Engineer: How does a binder grip a patch of helices and loops where acidic and amide side chains, well solvated by water, surround small glycines and an alanine? The target is the EIIB type-1 domain of the PTS system beta-glucoside-specific EIIBCA component from Dickeya chrysanthemi. The binder is a nanobody, numbered sequentially rather than by an antibody scheme.

Target sequence: MNYETLASEIRDGVGGQENIISVIHCATRLRFKLRDNTNANADALKNNPGIIMVVESGGQFQVVVGNQVADVYQALLSLDGMARFS

Starting nanobody: EVQLVESGGGLVQPGGSLRLSCAASGFSLYFYNLYWVRQAPGKGLEWVSEINGSSGETKYPQSVRGRFTISRDNAKNTLYLQMNSLRPEDTAVYYCAKKTALPSGDYVGGVRIVRGQGTLVTVSS

Here is the predicted structure of the unmutated complex.
Amino acid sequence: MNYETLASEIRDGVGGQENIISVIHCATRLRFKLRDNTNANADALKNNPGIIMVVESGGQFQVVVGNQVADVYQALLSLDGMARFS
Amino acid sequence: EVQLVESGGGLVQPGGSLRLSCAASGFSLYFYNLYWVRQAPGKGLEWVSEINGSSGETKYPQSVRGRFTISRDNAKNTLYLQMNSLRPEDTAVYYCAKKTALPSGDYVGGVRIVRGQGTLVTVSS
Repeated sequence: MNYETLASEIRDGVGGQENIISVIHCATRLRFKLRDNTNANADALKNNPGIIMVVESGGQFQVVVGNQVADVYQALLSLDGMARFS
Repeated sequence: EVQLVESGGGLVQPGGSLRLSCAASGFSLYFYNLYWVRQAPGKGLEWVSEINGSSGETKYPQSVRGRFTISRDNAKNTLYLQMNSLRPEDTAVYYCAKKTALPSGDYVGGVRIVRGQGTLVTVSS
């Protein structure tokens, strides 16, 4: 799995960089705060084999990627226009 | 950078057909709701079709239903509008658009969008 490709699909699946207020990660999950959750496409994200599950909870949009989350997070921040979230 | 570039517009006689194309870059159509909107001379933006990039589900207003067909090719990241049985009132600049969270986006049919530069369709004898 190419982390750059997975990261770009996650960015699009949460509604693009303009929909992201903040993103952090924990042990296995990317945790997004989004401007509008209806701009996200959870069903399309669930179809990606690099994504274990998608959870909307506690005001967060969570993308579970597993043990590789730190690498995926770094790839996400490396996408054009995404460095501002570091 | 998100870009939407429309093409395929032109002059056509009433009853004729045109196929519009929209090349998208900087994002994958698969994840977004995509639209064609149009602006007739002296009028506001009017929604004319919608497709969900992932499911392929489409929607149309009554004004174009049965005459216009939106489609996409996710492998080419390209959106299309097939327009048949064209009428003089279909004359407009046609824009390819995607749903956006940007507050500065145009508001059409209850949805905030960003659009390309447009392609002119003129239906006249």

Analyst: Every structure and outcome here is computed by prediction, not measured. Initially, the binder's CDR1 loop lies against target D12, with binder F31 packing against target E9, D12, G13 and A44. CDR2 reaches target N41, and K98 in CDR3 forms a salt bridge with target E18.

Engineer: What happens with N52L and S54N in the binder?

Analyst: In CDR2, N52 grazes target N41 and S54 hydrogen-bonds to it. The design is a far poorer predicted binder, with no reliable pose. The paired substitutions leave the cause unresolved.

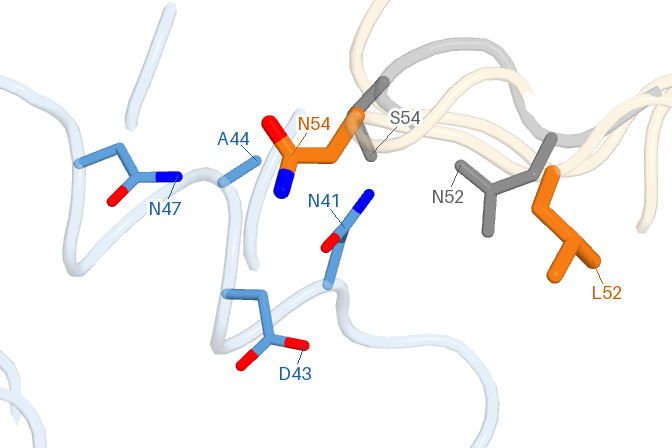
Binder N52L and S54N near target N41, D43, A44 and N47, with old side chains gray, new ones orange and target residues blue. The close-ups each come from a single predicted structure, whose polar contacts are dashed; the text follows the consensus of the predictions, so the two can differ.

Engineer: And Y30K with T100F?

Analyst: Y30 in CDR1 rests on target A44 and hydrogen-bonds to target N47, while T100 in CDR3 hydrogen-bonds to target E18. This is a much poorer predicted binder, without a dependable placement. Losing either the ring or the threonine hydroxyl could matter.

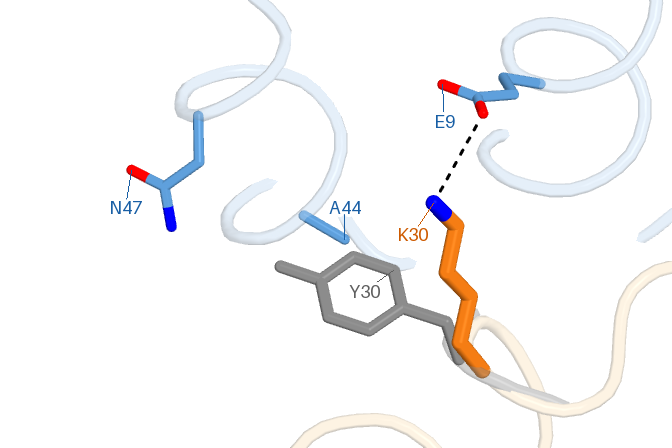
Binder Y30K with target E9, A44 and N47.

Engineer: What about Y32R and T100R?

Analyst: Y32 in CDR1 lies against target D12 and G15, hydrogen-bonding to D12 and the target's G16 backbone. Binder T100 bonds to target E18. The result is a far poorer predicted binder whose pose is uncertain. Positive charge near acidic residues apparently does not guarantee a fit.

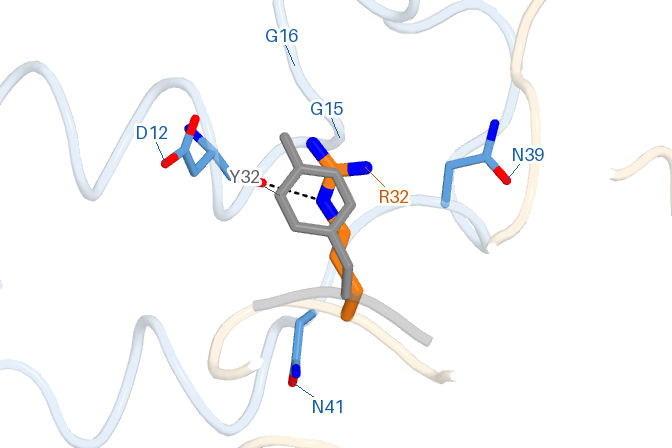
Binder Y32R with target D12, G15, G16, N39 and N41.

Engineer: Suppose Y32R comes with F27K instead?

Analyst: F27 in CDR1 only brushes target D12, which binder Y32 contacts closely. Again the design is a much poorer predicted binder with no trustworthy pose. The shared arginine may suit the glycine-rich surface less than a ring does, but neither design isolates it.

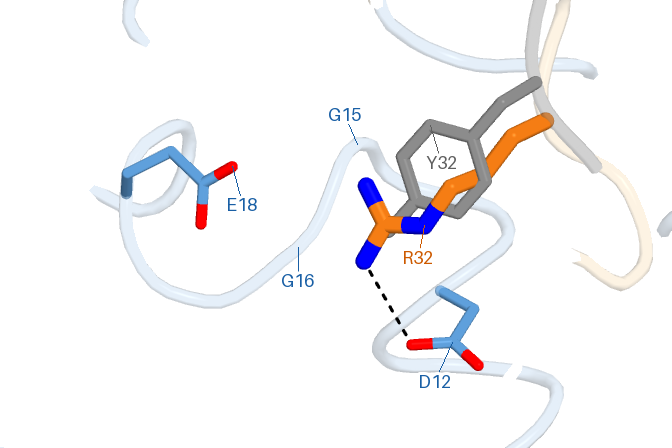
Binder Y32R with target D12, G15, G16 and E18.

Engineer: What does N52L do alone?

Analyst: It replaces a side chain that scarcely reaches target N41. That suffices to make a far poorer predicted binder, with no clear placement. So faint a contact does not explain the loss.

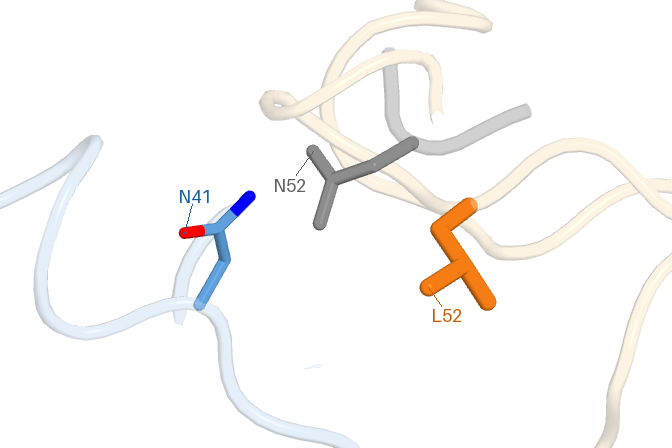
Binder N52L with target N41.

Engineer: How do F27Y and S54Q fare?

Analyst: Binder F27 skims target D12, and binder S54 hydrogen-bonds to target N41. The pair gives a much poorer predicted binder, lacking a reliable pose. Both side chains grow, so crowding is possible. The starting design remains the current lead.

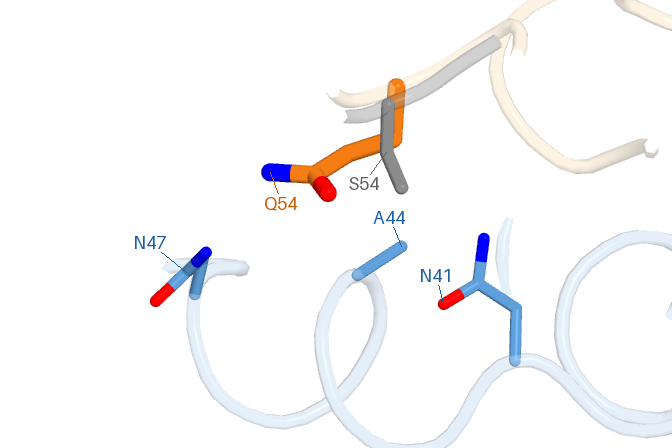
Binder S54Q with target N41, A44 and N47.

Engineer: And Y32F together with N52L?

Analyst: Binder Y32 hydrogen-bonds to target D12 and G16 besides packing, and binder N52 grazes target N41. This is a better predicted binder and becomes the current lead. F32 still lies against target D12 and G15 without the hydrogen bonds, and L52 has no steady contact. Binder A101 trades target E18 for R35, and binder T100 loses its bond to E18.

Since N52L alone is so unfavorable, Y32F makes the difference in this background. The ring probably matters more than its hydroxyl, though Y32F alone is untested.

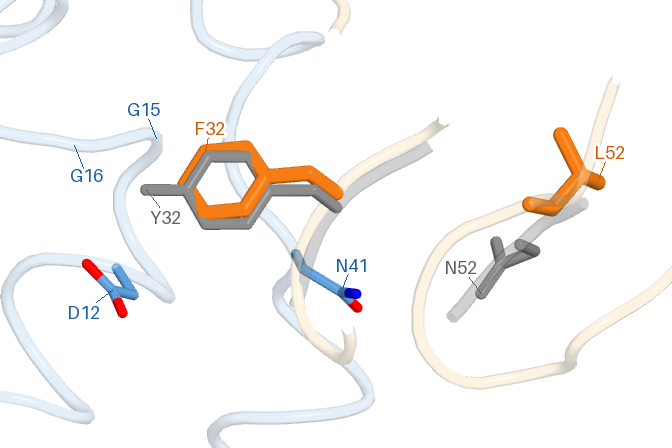
Binder Y32F and N52L with target D12, G15, G16 and N41.

Engineer: From that lead, what about F32S and A101D?

Analyst: Binder F32 covers target D12 and G15, and A101 in CDR3 touches target N19 and R35. The design is a far poorer predicted binder that cannot be placed confidently. Serine may leave a gap, or aspartate may be repelled by target E18.

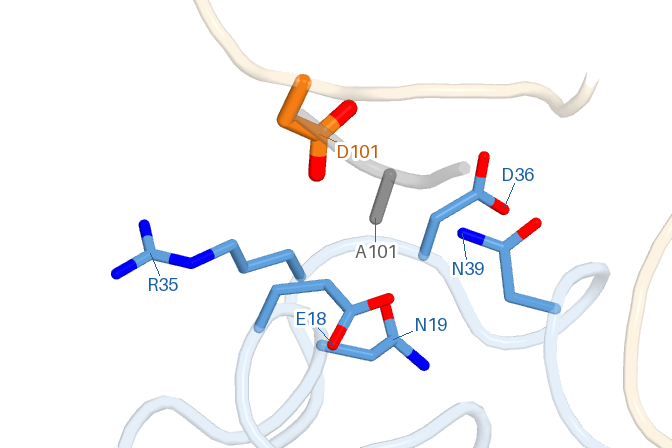
Binder A101D with target E18, N19, R35, D36 and N39.

Engineer: What comes of F27Y with Y30G?

Analyst: Binder F27 brushes target D12, and binder Y30 sits against target A44. A much poorer predicted binder results, its pose unresolved. Glycine removes a ring and may loosen CDR1, but F27Y could also contribute.

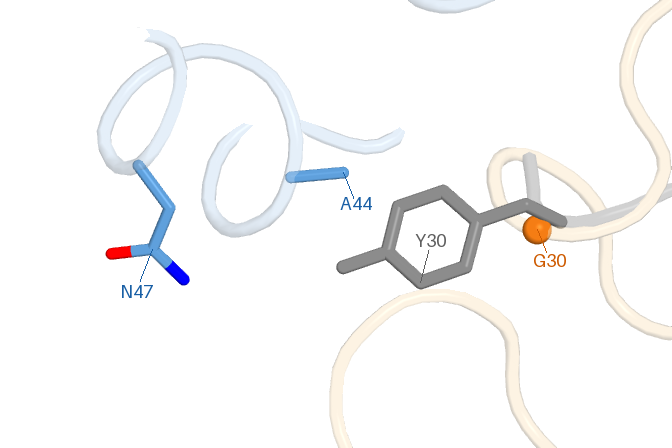
Binder Y30G with target A44 and N47.

Engineer: And S54N by itself?

Analyst: Binder S54 hydrogen-bonds to target N41. With asparagine, the design is a better predicted binder and becomes the current lead. N54 packs against target A44 instead, and binder Y30 regains its hydrogen bond to target N47. The amide may help seat both loops in this particular background.

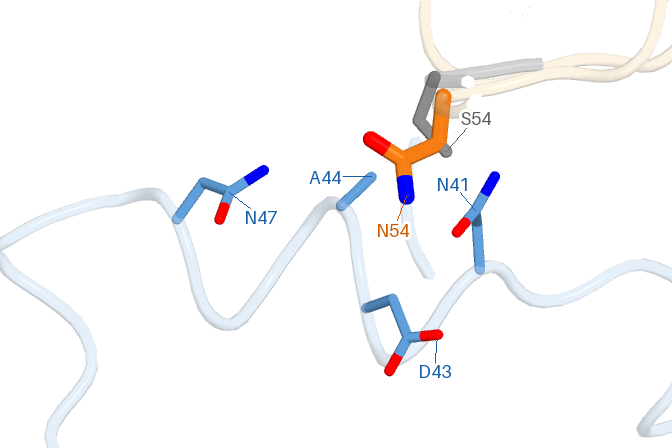
Binder S54N with target N41, D43, A44 and N47.

Engineer: What if N54S is combined with L102S?

Analyst: Binder N54 leans on target A44, and L102 in CDR3 on target E18. This is about as good a predicted binder, so the current lead stays. S54 touches A44 and bonds to target N41, S102 hardly reaches E18, and binder T100 bonds to E18 again. The leucine may be dispensable, or the recovered hydrogen bonds may compensate.

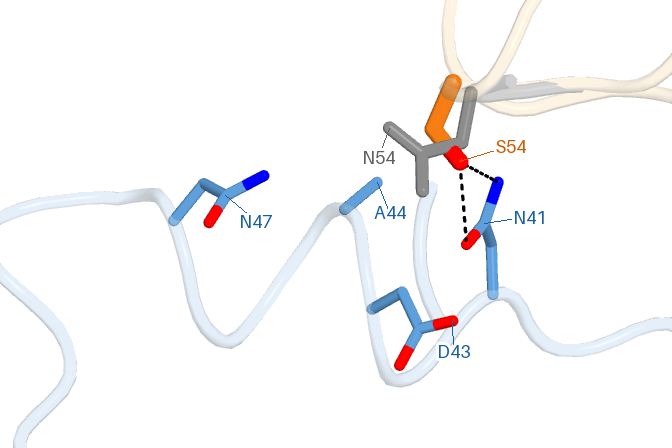
Binder N54S with target N41, D43, A44 and N47.

Engineer: How about K99W and T100H?

Analyst: In CDR3, K99 hydrogen-bonds to target T38 and N39 and lies along N39, while T100 lightly touches target E18 and N39. The substitutions yield a far poorer predicted binder with no dependable pose. Bulky rings may fit this polar patch badly.

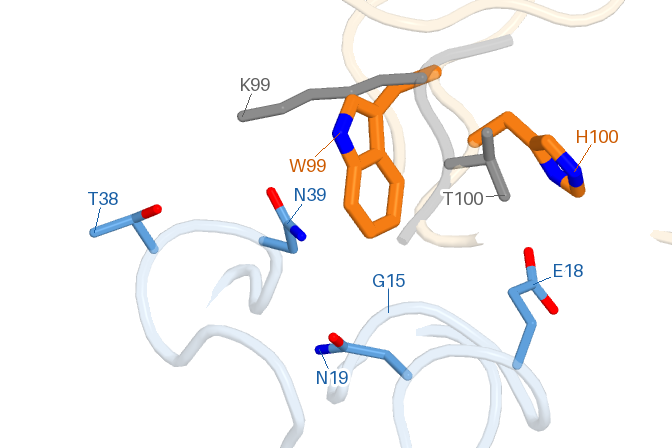
Binder K99W and T100H with target G15, E18, N19, T38 and N39.

Engineer: And N33F with S55T?

Analyst: Neither N33 in CDR1 nor S55 in CDR2 contacts the target steadily. The design is a far better predicted binder and becomes the current lead. The new residues make no steady contact either, but binder N54 gains a hydrogen bond to target N41, and binder T100 one to target E18. An indirect effect on loop shape is plausible, with neither substitution separable from the other.

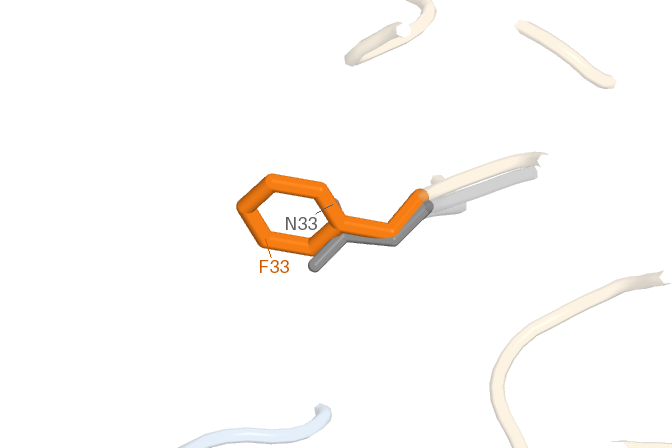
Binder N33F, with no target residue close enough to draw.

Engineer: What do S28N and K99Y do?

Analyst: S28 in CDR1 has a backbone hydrogen bond with target D12, and binder K99 rests against target N39. They leave a much poorer predicted binder, without a credible placement. Asparagine might distort CDR1, or tyrosine might crowd N39.

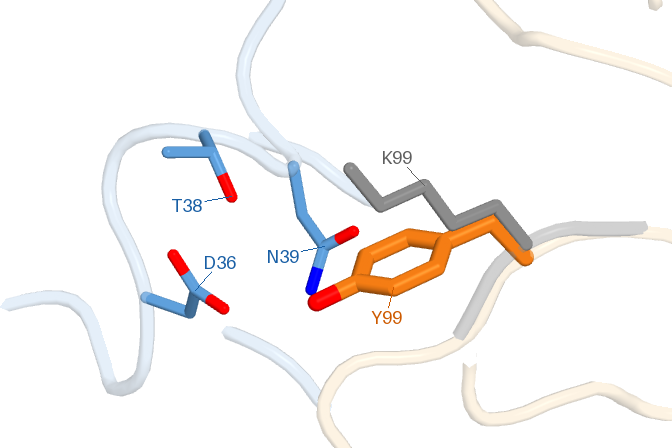
Binder K99Y laid onto the earlier design's pose, with target D36, T38 and N39.

Engineer: What about N54S alone?

Analyst: Binder N54 now bonds to target N41 and touches target A44. The design is a comparable predicted binder, and the current lead keeps N54. Serine holds the hydrogen bond but loses the packing, so asparagine's earlier advantage seems to depend on its surroundings.

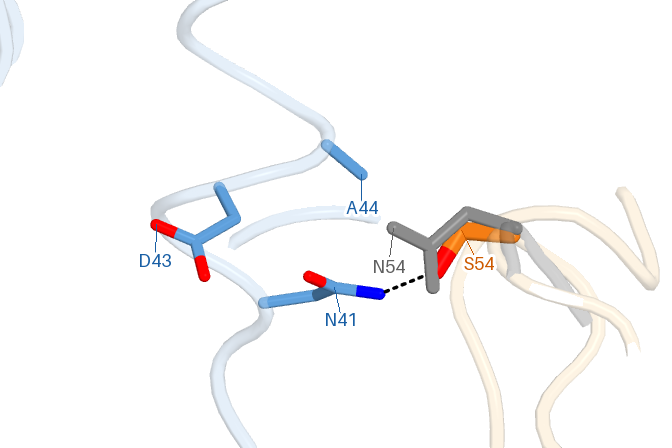
Binder N54S with target N41, D43 and A44.

Engineer: And F27R with K99Y?

Analyst: Binder F27 skims target D12, while binder K99 lies along target N39. This is a far poorer predicted binder with an uncertain pose. Aromatics at 99 are suspect again, though never tested alone, and F27 may support CDR1 from within.

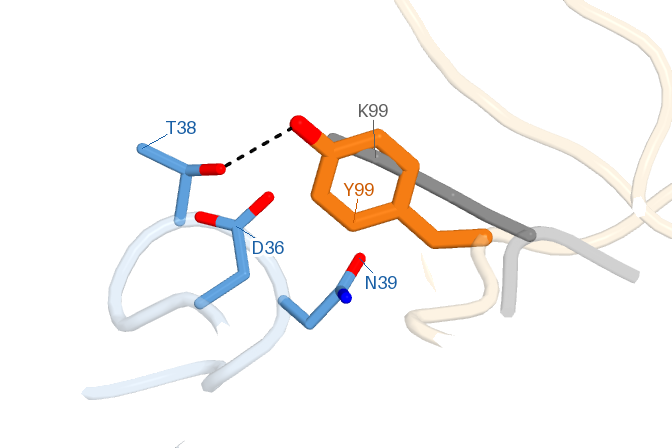
Binder K99Y with target D36, T38 and N39.

Engineer: How do S28H and N54Y fare?

Analyst: Binder S28 has its backbone bond with target D12, and binder N54 contacts target N41 and A44. The design is a much poorer predicted binder. H28 keeps that bond, hydrogen-bonds to target S8 and packs against target S8, E9 and D12. Y54 lies against target D43, A44 and N47, bonding to N47.

However, target N41 loses its hydrogen bond with binder position 54 and its backbone bond with binder F31, and binder K99 leaves target N39. The larger side chains may win peripheral contacts by displacing central ones.

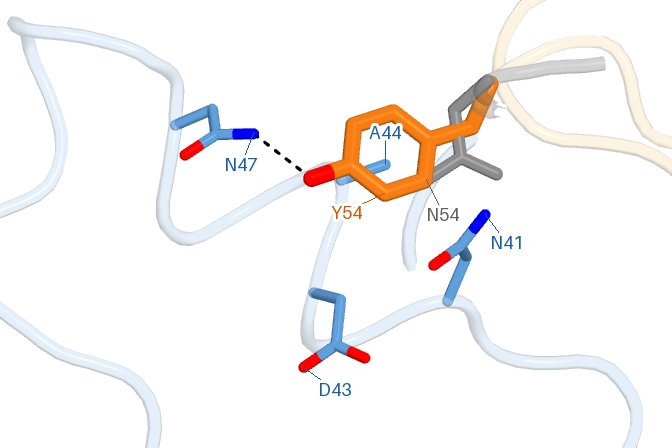
Binder N54Y with target N41, D43, A44 and N47.

Engineer: Which design is best overall?

Analyst: The one carrying Y32F, N33F, N52L, S54N and S55T. It is a far better predicted binder than the start, with a confidently modelled interface.

Its sequence: EVQLVESGGGLVQPGGSLRLSCAASGFSLYFFFLYWVRQAPGKGLEWVSEILGNTGETKYPQSVRGRFTISRDNAKNTLYLQMNSLRPEDTAVYYCAKKTALPSGDYVGGVRIVRGQGTLVTVSS

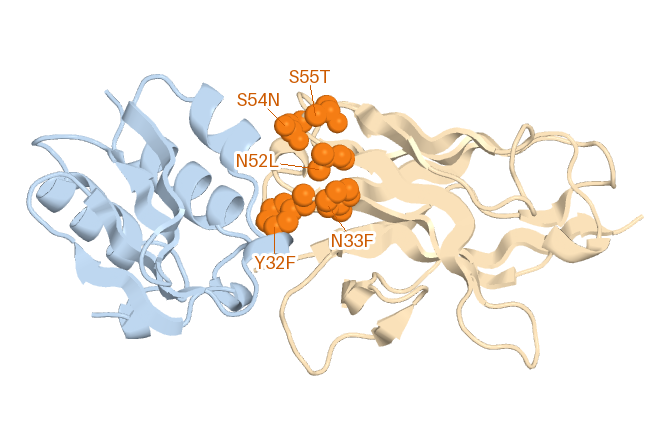
The final complex, with the target pale blue, the binder pale orange and side chains that differ from the start as orange spheres.

Engineer: So what does this target want from a binder?

Analyst: The predictions favor an aromatic CDR1 over the target's small residues: binder Y30 on target A44, F31 across target E9, D12, G13 and A44, and F32 on target D12 and G15. Beside them, a small binder S28 keeps the backbone bond with target D12. Binder position 54 suits a compact polar side chain, asparagine or serine, that reaches target N41.

In CDR3, the favored design meets target E18 with the charge of K98, the hydroxyl of T100 and packing from A101 and L102, although serine at 102 is tolerated alongside N54S. Binder K99 lies along target N39. Behind the interface, the predictions favor F33 and T55 as a pair, and L52 only alongside F32.

They disfavor designs that strip the rings from binder positions 30 or 32, replace F27, put aspartate at 101, or add bulk at 28, 99 or 100, or beyond asparagine at 54. Those warnings all come from paired substitutions, so each position's share is uncertain.